# Designing a minibinder against thioredoxin domain-containing protein 17

A binder for this site on Drosophilinae thioredoxin domain-containing protein 17 must cover a hydrophobic patch bordered by charged side chains and exposed backbone. Burying the patch sheds water favorably, but polar groups buried along with it need new partners.

Target sequence: MPEYVPARGFKEMENLIKLYENQRSPIYIYFYGEKDKDGRSWCPDCVAAEETIMSAFRNHAPADCMILVVDVGSRESWIGKDNMFRKPPYSVEGIPTLIRWKGVERLDGDQLLKSSLLELFFEETDPKKSNFVAQ

Starting binder, 66 residues: SAEQRRADIEIMIENIYRMLQIDVSYLEELLYAFLELGVDVKEEIIETIERIQREIKGIVKLIRQL

None of these binders has been made or assayed; all structures and binding effects are computed. Each variant carries swaps in the binder and is compared with the baseline, the best design so far.

Variant 1. Swapping methionine 12 to lysine and arginine 18 to aspartate lowers predicted affinity. In the baseline's first helix, Met12 lies against the target's Glu105, Leu107, Leu117, Leu120 and Phe121, while Arg18 forms salt bridges with its Glu93 and Asp108. The variant cannot be placed reliably, but burying a charge and facing acids with an acid could each be costly.

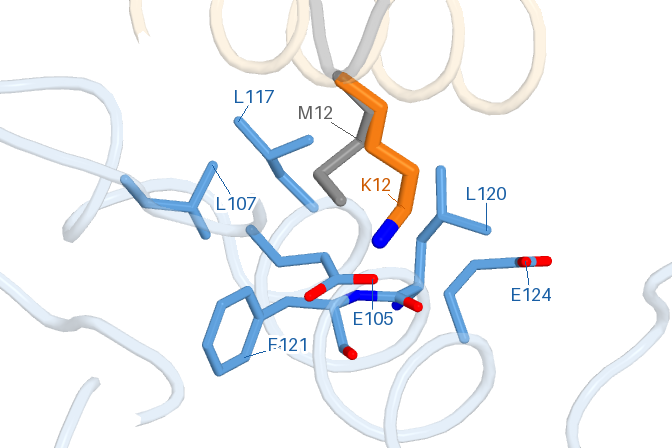
Methionine 12 to lysine, laid onto the baseline pose, with the old side chain gray, the new one orange and target residues, including Leu107 and Phe121, blue. The close-ups each come from a single predicted structure, whose polar contacts are dashed; the discussion ignores those that don't recur across predictions.

Variant 2. With methionine 12 to tyrosine, the modelled interaction gets weaker. The binding geometry is uncertain, though a rigid ring may fit the target's hydrophobic patch less readily than flexible methionine.

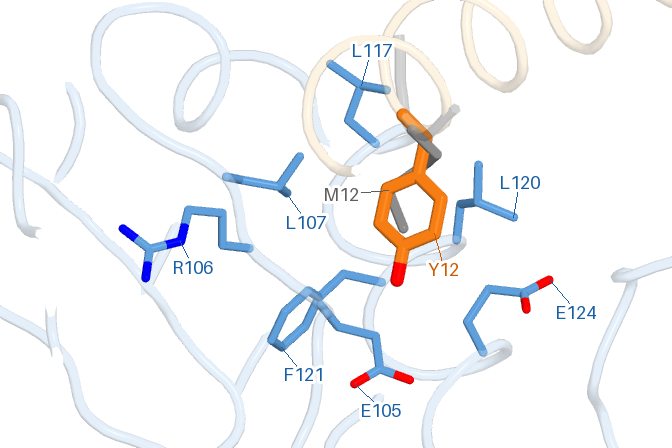
Methionine 12 to tyrosine, with the target's Leu107, Leu120 and Phe121.

Variant 3. Aspartate 8 to valine, together with isoleucine 11 to histidine, gives lower predicted affinity. Asp8 hydrogen-bonds to the target's Ser116 and touches Leu117; Ile11 rests against its Gln111 and Leu117. Valine cannot make that bond and histidine is more polar, but no dependable model shows which matters.

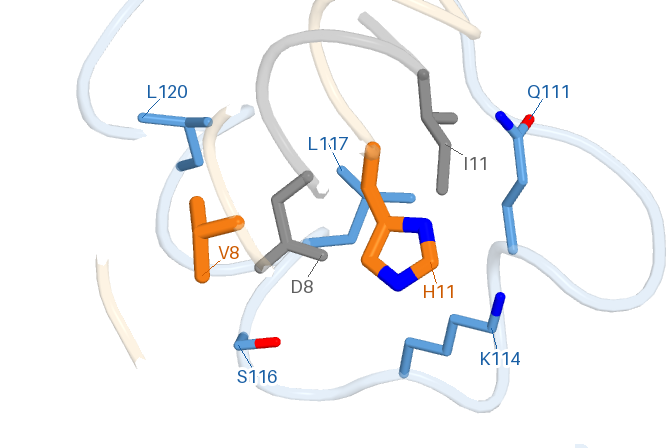
Aspartate 8 to valine and isoleucine 11 to histidine, near the target's Gln111, Ser116 and Leu117.

Variant 4. Isoleucine 11 to valine leaves predicted affinity about the same. Valine keeps the branched hydrocarbon shape with one carbon fewer, which may suffice beside the target's Leu117, although its placement is uncertain. The baseline keeps isoleucine.

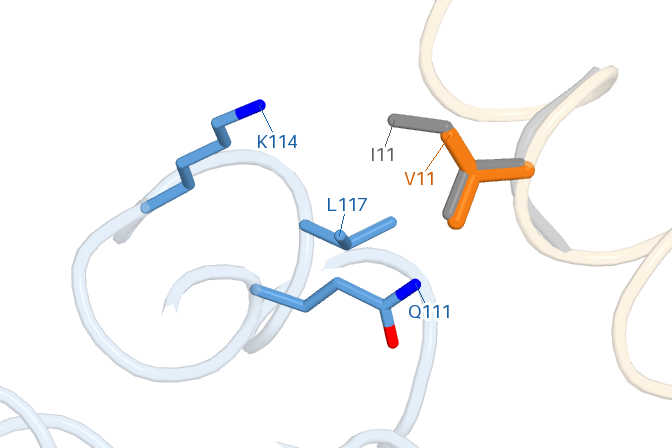
Isoleucine 11 to valine, with the target's Gln111, Lys114 and Leu117.

Variant 5. Glutamine 4 to phenylalanine plus aspartate 8 to serine weakens the modelled interaction. Both original residues meet the target's Ser116, Gln4 only marginally. Serine may be too short to replace aspartate's hydrogen bond, or the ring may fit poorly; the new contacts are unresolved.

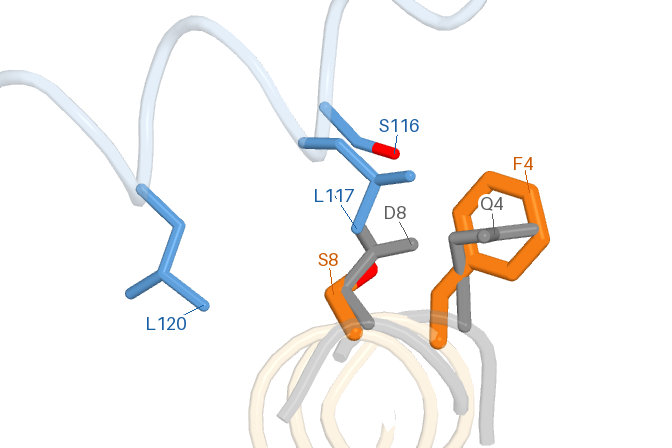
Glutamine 4 to phenylalanine and aspartate 8 to serine, near the target's Ser116 and Leu117.

Variant 6. For arginine 5 to glutamine, predicted affinity is lower. Arg5 forms a salt bridge with the target's Glu123. No trustworthy structure emerges, but neutral glutamine cannot supply that charge pairing, which probably explains the loss.

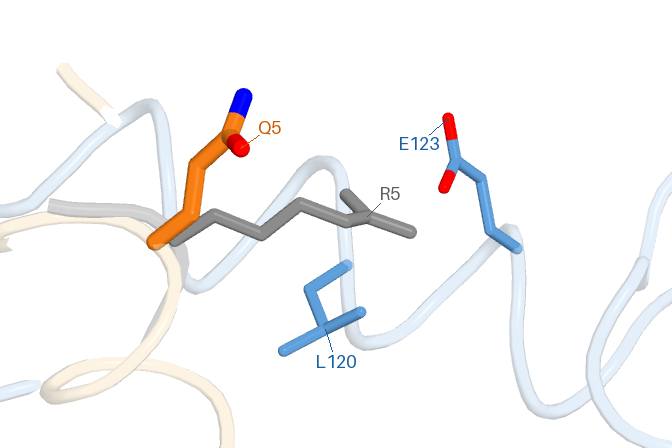
Arginine 5 to glutamine, with the target's Leu120 and Glu123.

Variant 7. Methionine 12 to leucine leaves the modelled interaction essentially unchanged. Leu12 touches the target's Leu120 and Glu124, giving up methionine's other partners, while the binder's Ile9 settles against Leu120. That added contact may compensate. Methionine stays in the baseline.

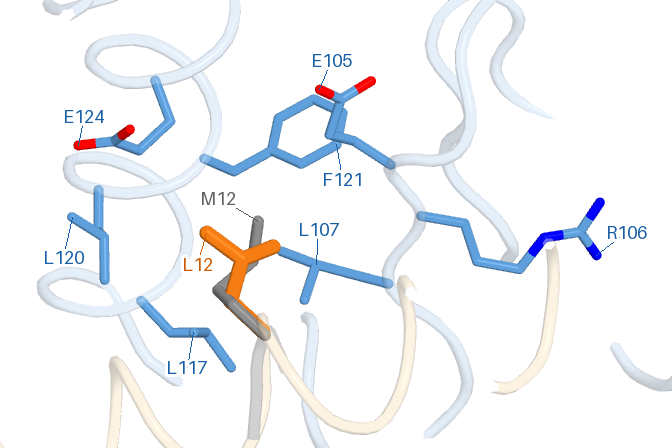
Methionine 12 to leucine, with the target's Leu120, Phe121 and Glu124.

Variant 8. Trimming isoleucine 11 to alanine lowers predicted affinity. The arrangement is in doubt, but since valine is tolerated, a lone methyl group probably offers too little surface to the target's Gln111 and Leu117.

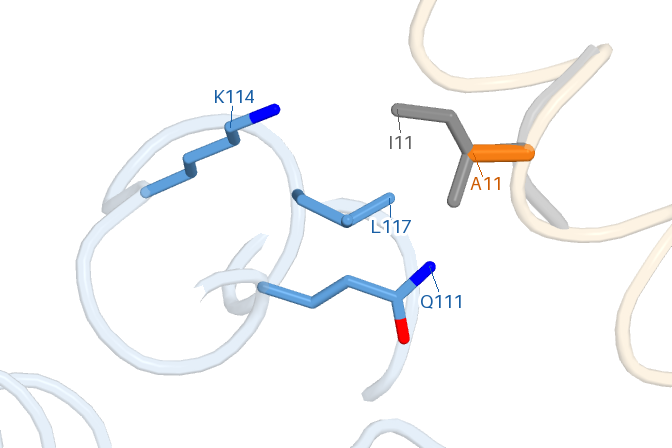
Isoleucine 11 to alanine, with the target's Gln111, Lys114 and Leu117.

Variant 9. When arginine 5 to leucine accompanies methionine 19 to isoleucine, the modelled interaction gets weaker. Leucine cannot form a salt bridge with the target's Glu123, and isoleucine may not reach its Ser91 and Arg106 as Met19 does. The variant docks ambiguously, and the two effects cannot be separated.

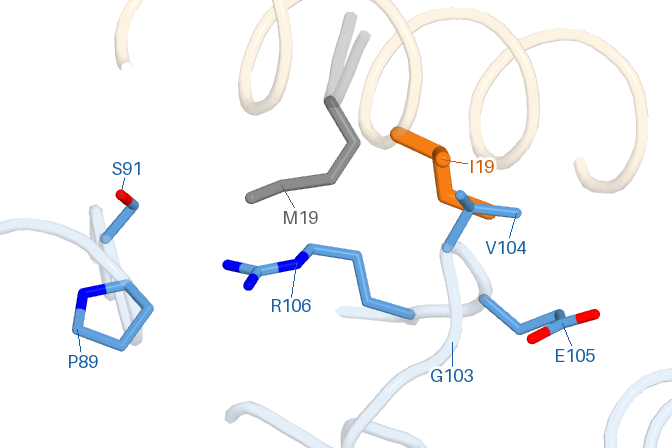
Methionine 19 to isoleucine, laid onto the baseline pose near the target's Ser91 and Arg106.

Variant 10. Arginine 5 to leucine, now with isoleucine 9 to alanine, yields lower predicted affinity. Ile9 only grazes the target's Leu120, so losing the charge opposite Glu123 seems the likelier cause, though no firm structure confirms it.

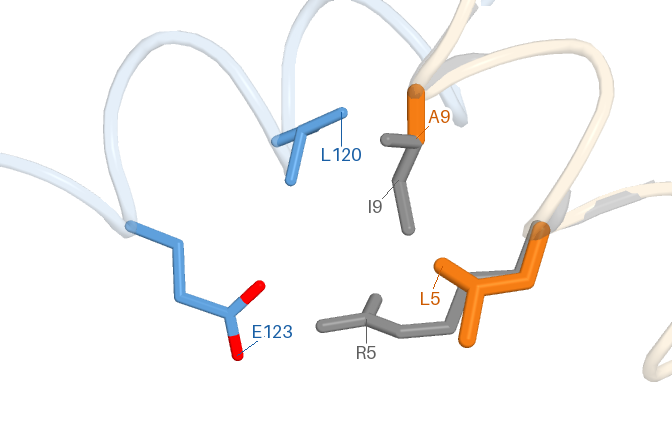
Arginine 5 to leucine and isoleucine 9 to alanine, near the target's Leu120 and Glu123.

Variant 11. Changing methionine 12 to valine makes the modelled interaction weaker. Its contacts cannot be assigned, but valine is shorter than methionine or leucine and less suited to a helix. Reach toward the target's Leu120 and Phe121 may matter as much as hydrophobicity.

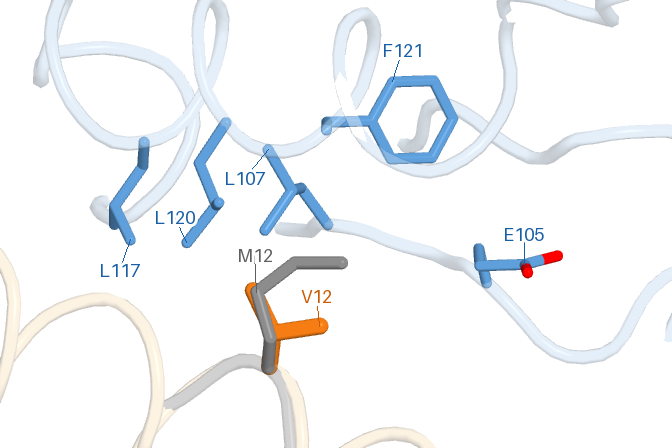
Methionine 12 to valine, with the target's Leu107, Leu120 and Phe121.

Variant 12. Predicted affinity falls with asparagine 15 to glutamine. Asn15 hydrogen-bonds to the target's Gln111 and to the backbone of Arg106, in a strand. The variant's position is unclear, but an extra methylene plausibly pushes the same amide out of register.

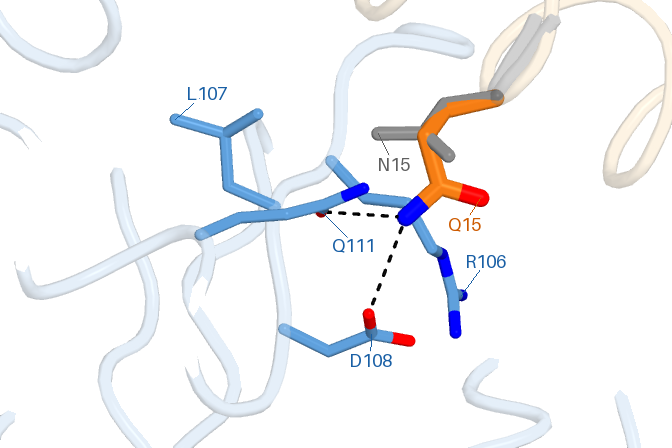
Asparagine 15 to glutamine, with the target's Arg106, Asp108 and Gln111.

Variant 13. Combining aspartate 8 to leucine with isoleucine 16 to tyrosine makes predicted affinity much higher. Leu8 still touches the target's Ser116 and Leu117, without the hydrogen bond, and Tyr16 extends isoleucine's contact with target Val104 to Glu105. The binder's Ile22 meets Glu93, and its second-helix Arg51 and Glu55 meet Pro89 and Val104 respectively, while Met12 leaves Leu117. Removing a charge beside the patch and covering more loop could both help; neither swap is tested alone. This becomes the baseline.

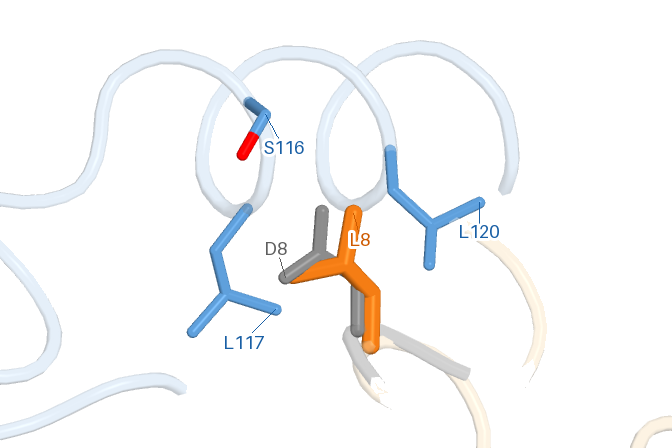
Aspartate 8 to leucine, with the target's Ser116, Leu117 and Leu120.

Variant 14. With tyrosine 16 to arginine and arginine 51 to tryptophan, the modelled interaction gets much weaker. Arg16 hydrogen-bonds to the backbone of target Val104 but loses Glu105 and brings positive charge close to the target's Arg106. Trp51 touches target Pro88 as well as Pro89. The binder shifts, and despite new contacts elsewhere, its Lys61 loses a salt bridge to Glu124. Repulsion, added bulk or both may be responsible.

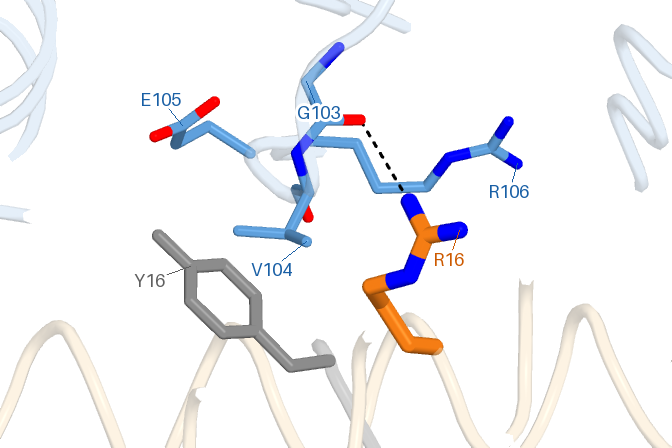
Tyrosine 16 to arginine, with the target's Val104, Glu105 and Arg106.

Variant 15. Arginine 5 to glutamine paired with arginine 18 to phenylalanine lowers predicted affinity. Gln5 merely brushes the target's Leu120, and Phe18 leans on its Glu93. The salt bridges to Glu123, Glu93 and Asp108 disappear, apparently outweighing the binder's regained contacts, Met12 with Leu117 and Met19 with Ser91.

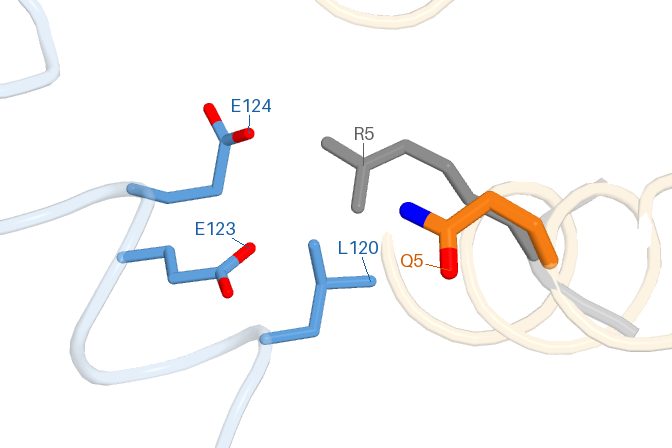
Arginine 5 to glutamine, with the target's Leu120, Glu123 and Glu124.

Variant 16. Swapping leucine 8 to asparagine strengthens the modelled interaction. Asn8 restores the hydrogen bond to the target's Ser116 and keeps contact with Leu117. The binder's Gln4, Met12 and Arg18 also gain contact with Ser116, Leu117 and Glu93 respectively. A neutral amide seems to suit this border, bonding as aspartate does without its charge. This becomes the baseline.

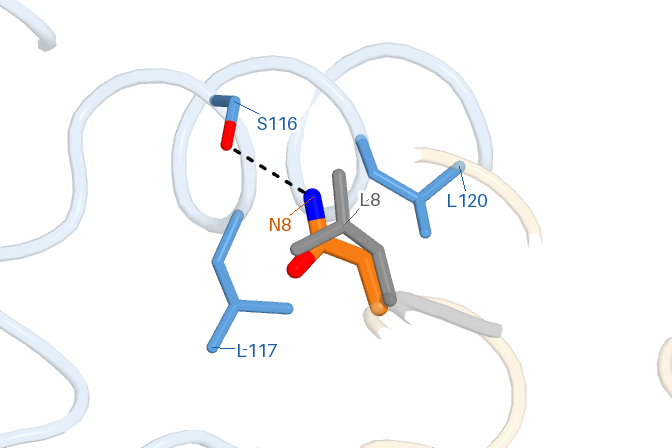
Leucine 8 to asparagine, with the target's Ser116, Leu117 and Leu120.

Variant 17. After arginine 18 to asparagine and arginine 54 to glutamate, predicted affinity is lower. Asn18 offers only a hydrogen bond to the target's Glu93 in place of the salt bridges. On the second helix, Glu54 gives up arginine's contacts with target Lys102 and Gly103 and just skims Val104. Either loss could account for the result.

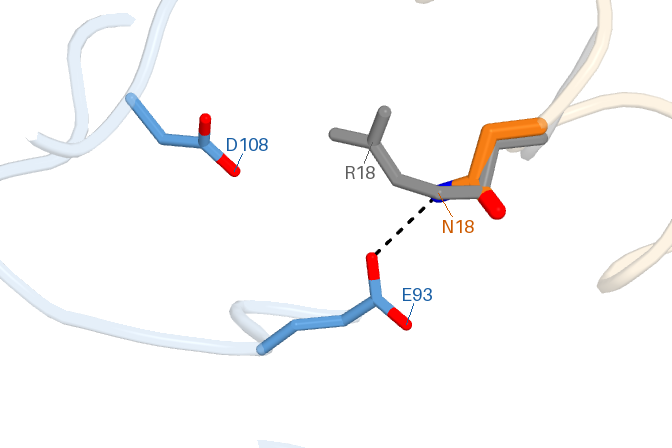
Arginine 18 to asparagine, with the target's Glu93 and Asp108.

The best design is variant 16, which differs from the start by aspartate 8 to asparagine and isoleucine 16 to tyrosine. Its predicted affinity is much higher, and its interface is modelled with confidence.

Final binder: SAEQRRANIEIMIENYYRMLQIDVSYLEELLYAFLELGVDVKEEIIETIERIQREIKGIVKLIRQL

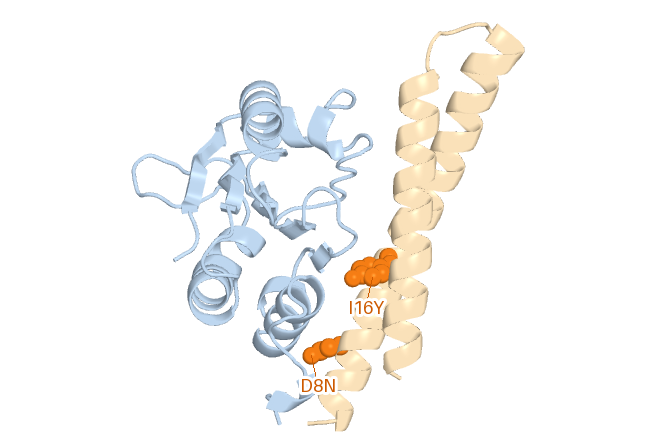
The final complex, with the target pale blue, the binder pale orange and the changed side chains as orange spheres.

The predictions favor a first helix with methionine or leucine at position 12, facing the target's hydrophobic patch, and isoleucine or valine at 11. They favor asparagine at 8 for the target's Ser116, and at 15 for its Arg106 backbone and Gln111. Arg5 supplies a charge opposite Glu123. Arg18 opposite Glu93 and Asp108, and Tyr16 over Val104 and Glu105, also appear useful, although neither is tested in isolation. The second helix adds support through Arg51, Arg54 and Glu55 against the target's loops and Lys61 against Glu124.

The predictions argue against tyrosine or valine at 12, alanine at 11, a longer amide at 15 and loss of charge at 5. On the less certain evidence of paired swaps, they also disfavor removing Arg18, burying a charge in the patch or placing a positive charge at 16, beside the target's Arg106.